Engineer: The target is the terminase small subunit: MSEVTELENQKDQYKELIATRDAIKRLESNPDFKKVIIDQYCIKECARYIGVAGDPAVSKEDRDLALEMGKAGQHLKRWLNVSIRMGDHAENELPELENAITEVQSQSGE

The starting minibinder is: KKKKKKKDEKEEKEEEIKDLKFLLKLLDKMEEEVKKLMKRSGGKSPEMKKQLEAFMIFLKNIKPIVKAMIKDIEEEMQ

The two are predicted to dock like this:
Amino acid sequence: MSEVTELENQKDQYKELIATRDAIKRLESNPDFKKVIIDQYCIKECARYIGVAGDPAVSKEDRDLALEMGKAGQHLKRWLNVSIRMGDHAENELPELENAITEVQSQSGE
Amino acid sequence: KKKKKKKDEKEEKEEEIKDLKFLLKLLDKMEEEVKKLMKRSGGKSPEMKKQLEAFMIFLKNIKPIVKAMIKDIEEEMQ
């Protein structure tokens, strides 16, 4: 794989990260996504699992799983936030990546 | 008047469906990553195993909810 091809693949990756960021920002602005996925599932349903995790009538194995179920909504939210930051980073780096591609292409003339 | 406003609402719902379908693709990617981690790292600690199992269950519970949201929006557009 040539150096130019590797840089162009990285450029395609950056563009995909930027598009993912933009789609996630639209999702976060969507009232149905906020209500159903974030509020009702990631917060309320996960809080129910935290209650199960603290219930002494429930077996230790089931309490331990419920604790991790209660954390899962925050893991989704963190994944979404990381994806936005990756898109922001890719957008900031894209001009220098494009300059590097141009520079490598000009060097190949010798 | 009402036709233009109704057309704008249909376009907004179509964009919402597109975004929700994109969410389904993200959930599929997360599920694939969790499966890879379970194969490579799932036996290293009981805490890691339970964390991965719970997140897999969470992902599998979310996908039908997203599909139902898409279906509800599609029915509203008819």

Analyst: All structures and binding effects here are computed predictions, not measurements.

Engineer: What is the predicted binding consequence of p.Phe22Ile, p.Leu23Ile and p.Ala54Leu?

Analyst: Decline. In the starting design, our baseline, binder Phe22 rests on target Thr20 and Ala23, Leu23 on target Leu27 and Phe33, and Ala54 on target Glu68 and Met69. The variant has no reliable placement, and no single mutation can be blamed.

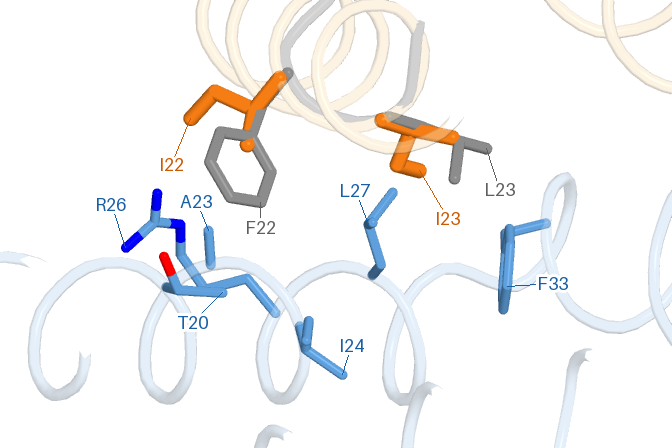
p.Leu23Ile and p.Phe22Ile overlaid on the baseline pose near target Thr20, Ala23, Leu27 and Phe33, with old side chains gray, new ones orange and target residues blue. The close-ups each come from a single predicted structure, whose polar contacts are dashed; the text goes by what most predictions agree on, which may be fewer bonds.

Engineer: Does the design with p.Gln51Ala, p.Ala54Leu and p.Ile65Val gain or lose predicted affinity?

Analyst: It loses, and its binding mode is uncertain. Alanine cannot make binder Gln51's hydrogen bond to target His75, and valine offers target Tyr41 less surface. Both designs so far enlarge binder Ala54, which makes crowding there a suspect.

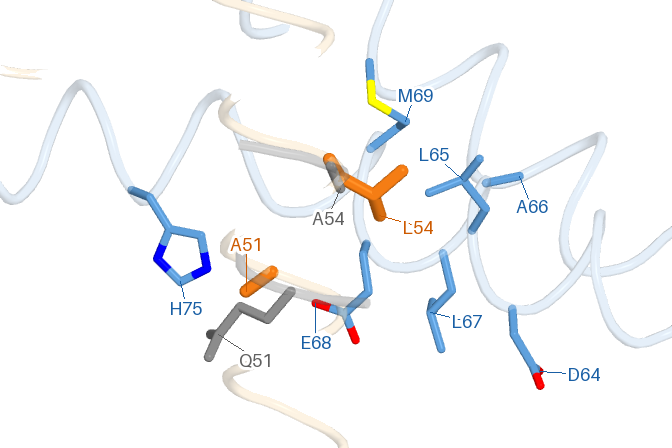
p.Ala54Leu and p.Gln51Ala overlaid on the baseline pose near target Glu68, Met69 and His75.

Engineer: How does p.Phe55Ile with p.Ile65Met and p.Val66Leu compare with the baseline?

Analyst: Its predicted affinity falls short, without a dependable pose. On the binder's second helix, Phe55 covers target Ala72 and His75, Ile65 meets target Tyr41, and Val66 grazes target Ile37. Losing the flat ring may matter, but its effect isn't isolated.

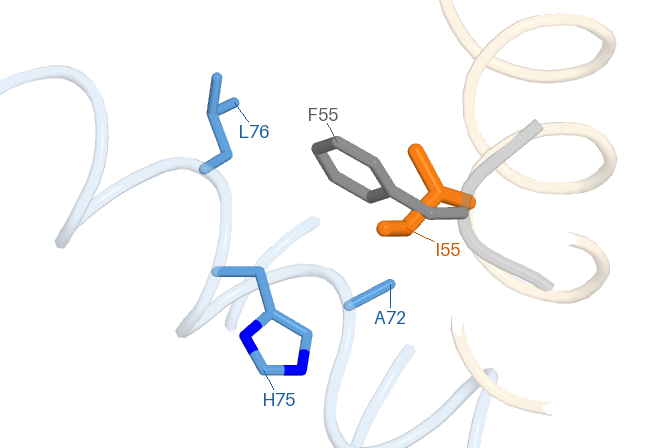
p.Phe55Ile overlaid on the baseline pose near target Ala72, His75 and Leu76.

Engineer: Can p.Glu15Gln, p.Glu47Gln and p.Asn61Met be regarded as beneficial?

Analyst: Yes, predicted binding improves, and this becomes the baseline. Binder Met61 gives up asparagine's hydrogen bond to target Tyr41 but still lies against it, and methionine suits an aromatic neighbor. Binder Gln15 now reaches target Arg26, while Gln47 makes no lasting contact. Elsewhere, binder Asp19, Leu20 and Glu33 gain target Ala23, Leu27 and Trp79, respectively. The mutations share the credit.

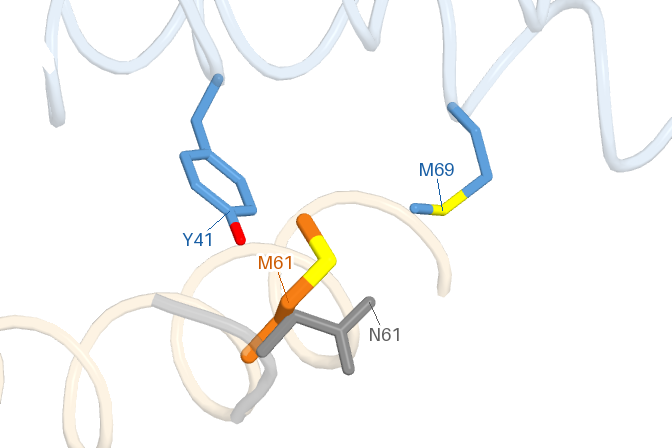
p.Asn61Met beside target Tyr41 and Met69.

Engineer: Are p.Leu26Thr, p.Lys50Tyr and p.Phe58Val bad news for binding?

Analyst: Yes, very bad in the prediction, which yields no trustworthy pose. Binder Phe58 sits among target Tyr41, Cys42, Met69, Ala72, Gly73 and Leu76, a pocket valine would probably leave underfilled. The design also alters binder Leu26, against target Thr20 and Ile24, and Lys50, against target Asp64, so the cause remains open.

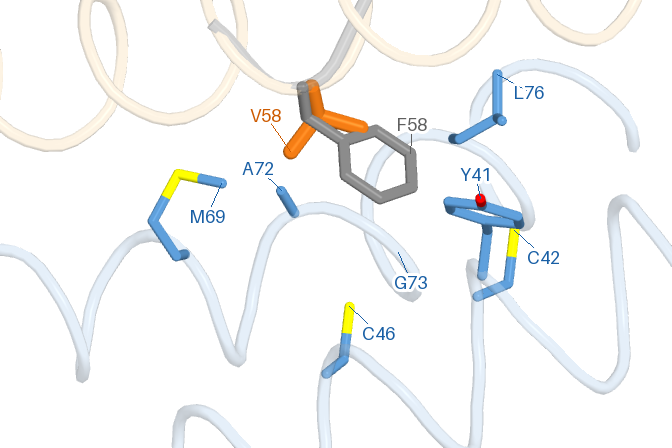
p.Phe58Val overlaid on the baseline pose among target Tyr41, Cys42, Met69, Ala72, Gly73 and Leu76.

Engineer: Is complex formation favored or disfavored by p.Leu23Tyr?

Analyst: Strongly disfavored, by prediction, with no clear placement. Leu23, on the binder's first helix, nestles against target Leu27 and Phe33. I infer that this oily patch offers tyrosine's hydroxyl nothing to compensate for its burial.

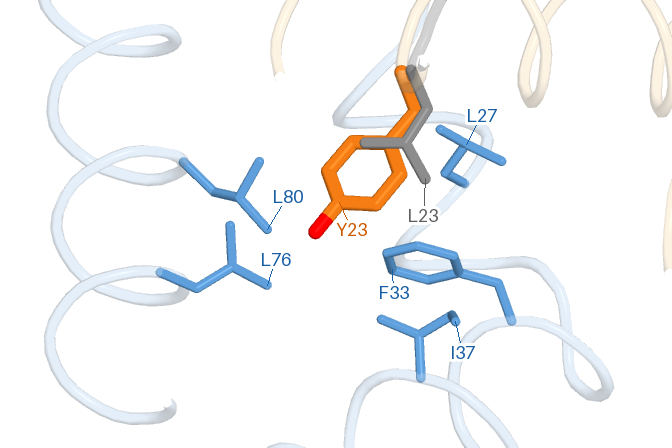
p.Leu23Tyr overlaid on the baseline pose near target Leu27, Phe33, Ile37 and Leu80.

Engineer: Briefly, what is the expected binding consequence of p.Ala54His?

Analyst: A large decline, and the pose becomes uncertain. Binder Ala54 tucks its methyl group against target Glu68 and Met69. There is probably too little room for a ring, which also fits the poorer designs carrying leucine here.

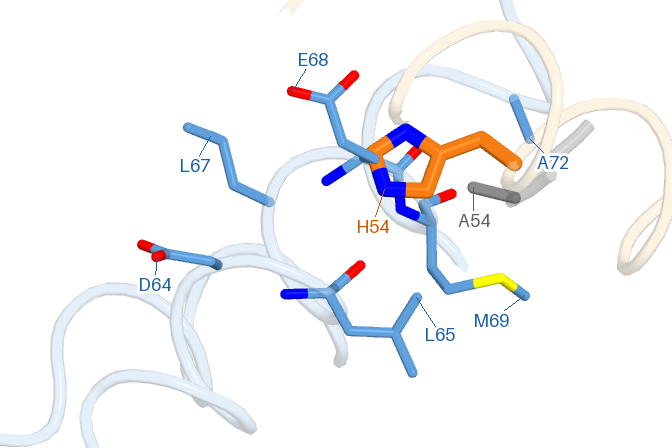
p.Ala54His overlaid on the baseline pose near target Leu65, Glu68, Met69 and Ala72.

Engineer: Does p.Phe22Ile alone gain or lose affinity?

Analyst: It gains greatly in the prediction and becomes the baseline. Binder Phe22 was by now touching only target Ala23. Isoleucine engages Thr20 as well, and binder Ile65 picks up target Ile37. A compact branched side chain may let the helices seat better, though these modest changes don't fully explain the gain. Its companion mutations may have masked this benefit in the first design.

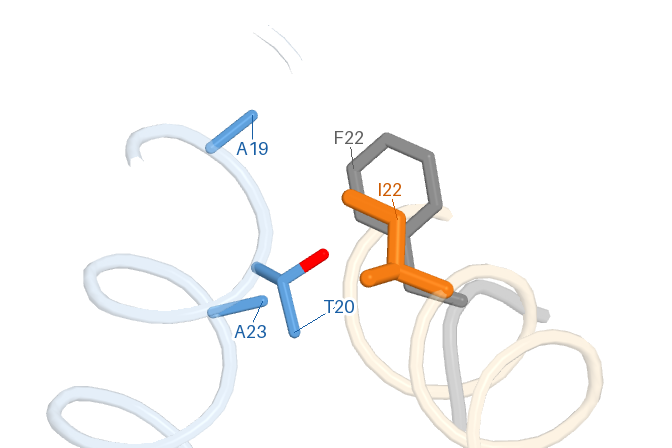
p.Phe22Ile beside target Ala19, Thr20 and Ala23.

Engineer: How does p.Lys50Tyr with p.Leu59Val and p.Met69Ile compare?

Analyst: Its predicted binding falls far short, with no credible pose. Binder Lys50 lies by target Asp64, Leu59 brushes target Leu76, and binder Met69 leans on target Val36 and Ile37. Tyrosine removes a positive charge beside an acidic stretch, while valine and isoleucine have less reach. Any of these could contribute.

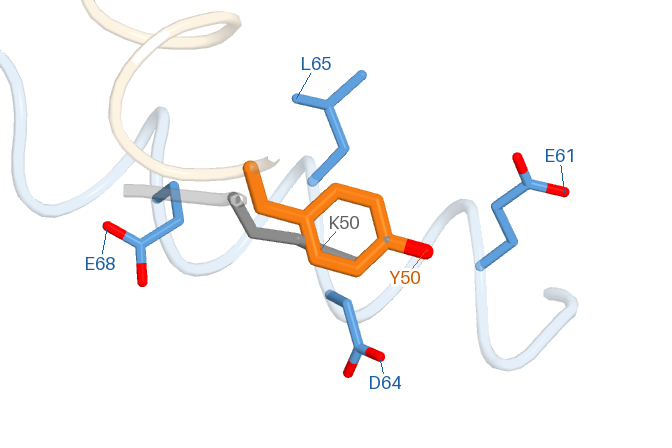
p.Lys50Tyr near target Glu61, Asp64, Leu65 and Glu68.

Engineer: Can p.Lys29Gly, p.Phe58Asp and p.Met61Ala be considered beneficial?

Analyst: No, they are predicted to be highly detrimental, leaving the placement unresolved. Glycine removes binder Lys29's salt bridge to target Glu16 and tends to loosen helices. Alanine offers target Tyr41 little surface. My main suspect is binder Asp58, which would bring a charge into the largely nonpolar pocket that phenylalanine fills.

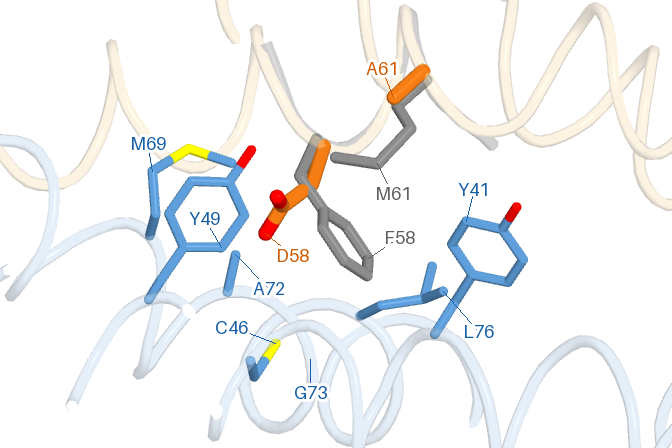
p.Phe58Asp and p.Met61Ala overlaid on the baseline pose near target Tyr41, Met69, Ala72 and Leu76.

Engineer: Are p.Glu16Asp, p.Ile22Gln and p.Leu26Tyr bad news?

Analyst: Yes, predicted binding drops sharply despite new hydrogen bonds. Binder Asp16 bonds to target Asn30, Gln22 to target Glu16 and Thr20, and Tyr26, replacing a lightly engaged leucine, to target Ser83. Despite some added packing, binder Met30, Glu33 and Ala54 lose target Leu76, Trp79 and Met69, respectively. Polar groups must shed water to pair up, so the new bonds may not repay those losses.

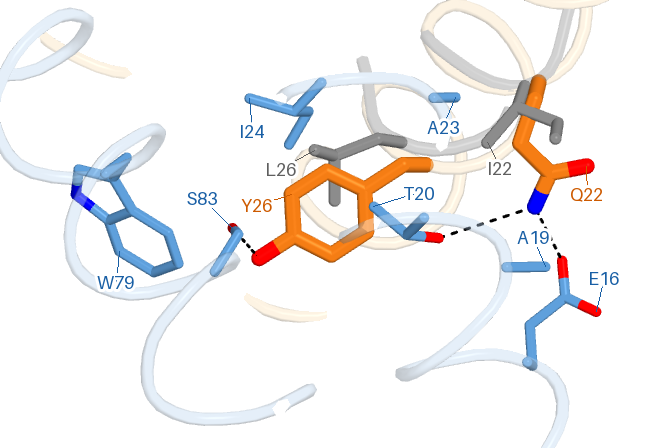
p.Ile22Gln and p.Leu26Tyr near target Glu16, Thr20, Ala23 and Ser83.

Engineer: Is the complex favored or disfavored by p.Glu12Tyr, p.Leu20Phe and p.Gln51Ala?

Analyst: Favored, by prediction, so this becomes the baseline. Binder Leu20 reached only target Leu27, whereas phenylalanine also covers Asn30 and Phe33, plausibly extending the hydrophobic patch. Binder Tyr12 skims target Asn30 and Pro31. Binder Ala51 trades the hydrogen bond to target His75 for contact with Glu68, and binder Ile65 loses target Ile37. That hydrogen bond appears dispensable, though the gain belongs to the whole set.

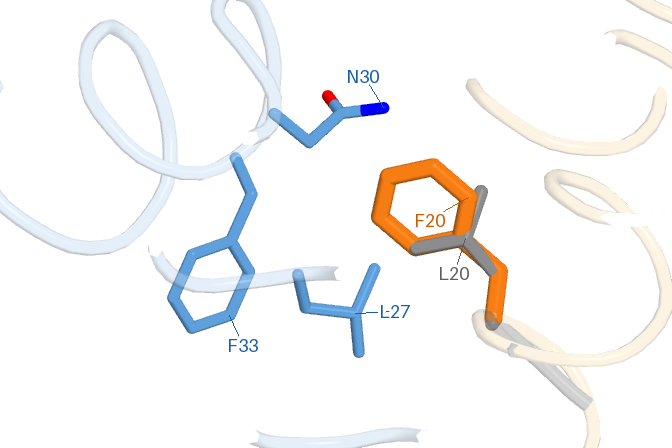
p.Leu20Phe beside target Leu27, Asn30 and Phe33.

Engineer: Briefly, what is the predicted consequence of p.Asp19Glu, p.Leu26Met and p.Phe55Ile?

Analyst: A steep decline, with no convincing pose. Binder Asp19 forms a salt bridge with target Arg26 while touching Ala23 and Leu27, and glutamate's extra length may spoil that fit. Binder Leu26 meets target Ile24, and Phe55 now spans target Ala72, His75, Leu76 and Trp79. Both designs with Ile55 fare worse, suggesting the ring matters, though neither isolates it.

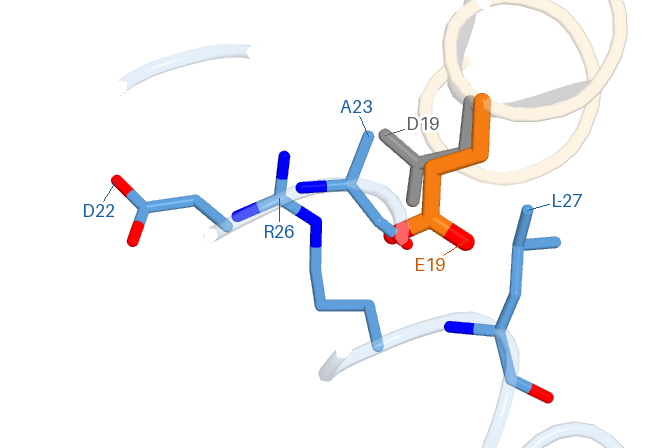
p.Asp19Glu overlaid on the baseline pose near target Ala23, Arg26 and Leu27.

Engineer: Do p.Leu23Phe, p.Met30Ile and p.Ile65Ala gain or lose affinity?

Analyst: Neither, as predicted, so the baseline stays. Binder Phe23 keeps target Leu27 and Phe33 and adds Ile37 and Leu80. Binder Ile30 keeps target Trp79 but loses Leu76, and Ala65 still touches target Tyr41. Binder Lys50 swaps its salt bridge to target Glu61 for contact with Glu68, and binder Met69 loses target Ile37. Gains and losses may cancel. Since a ring fits at binder position 23, tyrosine's trouble there was probably its hydroxyl.

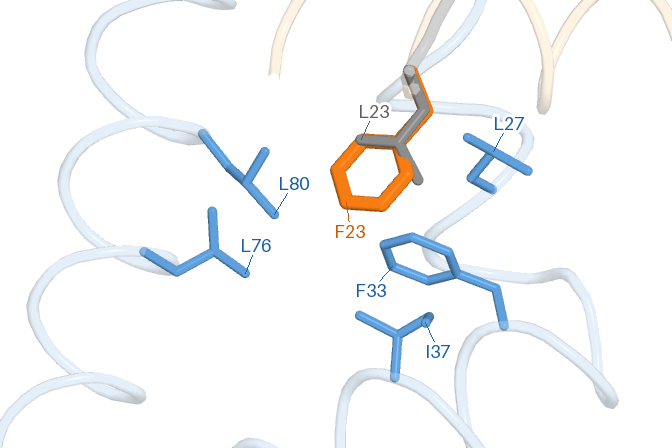
p.Leu23Phe among target Leu27, Phe33, Ile37, Leu76 and Leu80.

Engineer: How does p.Glu16Thr with p.Met30Ile and p.Leu52Asn compare?

Analyst: It closely matches the baseline's predicted affinity and isn't kept. Binder Thr16 removes a negative charge near target Asp32 but loses the hydrogen bond to target Asn30. Binder Tyr12 takes over that bond as Phe20 slips off Asn30. Binder Ile30 again holds target Trp79 without Leu76, and position 52 stays clear of the target.

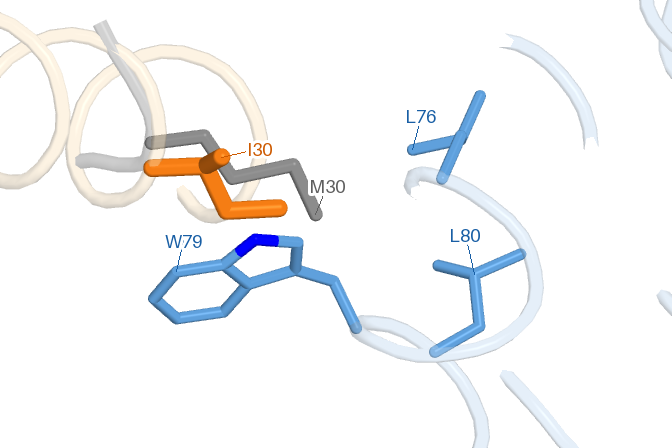
p.Met30Ile beside target Leu76, Trp79 and Leu80.

Engineer: Can p.Leu23Phe, p.Leu37Lys and p.Glu53Ile be regarded as beneficial?

Analyst: No, they are predicted to be inconsequential, and the baseline stands. Binder Phe23 extends to target Ile37, Leu76 and Leu80, while position 37 remains outside the interface. Binder Ile53 only grazes target Leu65, which glutamate rested against, and binder Lys50 leaves Leu65 and forms a salt bridge with target Asp64. Broader contact again brings no net gain.

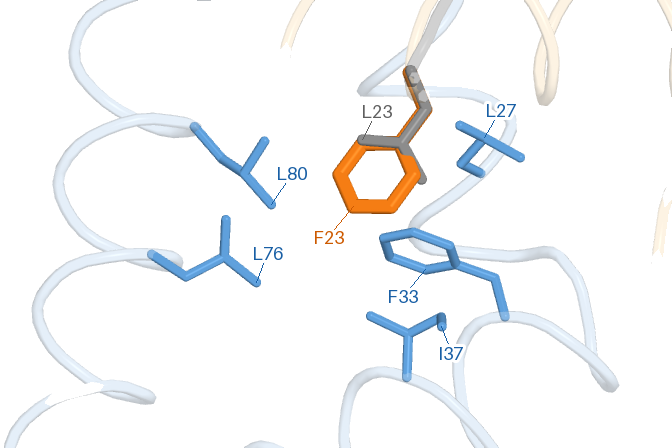
p.Leu23Phe surrounded by target Leu27, Phe33, Ile37, Leu76 and Leu80.

Engineer: Is p.Lys50Leu bad news for binding?

Analyst: No, neither good nor bad in the prediction, and it isn't kept. Binder Lys50 pairs with target Glu61 and touches Leu65. Leucine forfeits the salt bridge but lies along target Asp64, Leu65 and Glu68, while binder Glu53 loses Leu65. Packing apparently can replace the charge, so lost charge alone is unlikely to explain the Tyr50 designs.

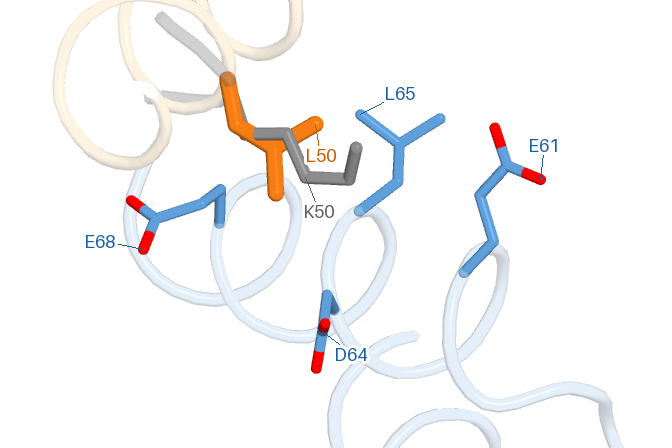
p.Lys50Leu near target Glu61, Asp64, Leu65 and Glu68.

Engineer: Which design is best overall?

Analyst: The one carrying p.Glu12Tyr, p.Glu15Gln, p.Leu20Phe, p.Phe22Ile, p.Glu47Gln, p.Gln51Ala and p.Asn61Met. It is predicted to bind far better than the start, with a confidently modeled interface.

Its sequence is: KKKKKKKDEKEYKEQEIKDFKILLKLLDKMEEEVKKLMKRSGGKSPQMKKALEAFMIFLKMIKPIVKAMIKDIEEEMQ

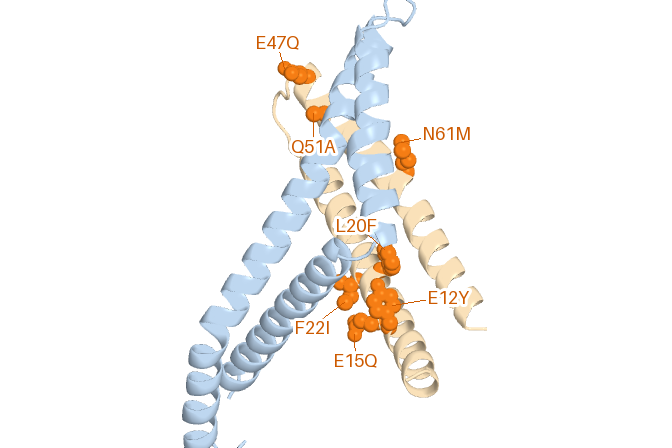
The final complex, with the target pale blue, the binder pale orange and side chains that differ from the start as orange spheres.

Engineer: What does this target want from a binder?

Analyst: The predictions favor well-fitted nonpolar side chains on both binder helices. On the first, the clearest preference is for compact Ile22 against target Thr20 and Ala23. Binder Phe20 and either leucine or phenylalanine at 23 cover target Leu27 and Phe33, while Asp19 pairs with target Arg26.

On the second helix, they favor small Ala54 against target Glu68 and Met69, aromatic Phe55 by target His75, Phe58 in the pocket between target Tyr41 and Leu76, and Met61 against Tyr41. The evidence for those last three comes from combined mutations. Binder positions 16, 30 and 65 seem more forgiving, and 50 accepts lysine or leucine.

The predictions argue against tyrosine at binder position 23, bulk at 54 and, less directly, small or charged residues at 58 and giving up packing for hydrogen bonds.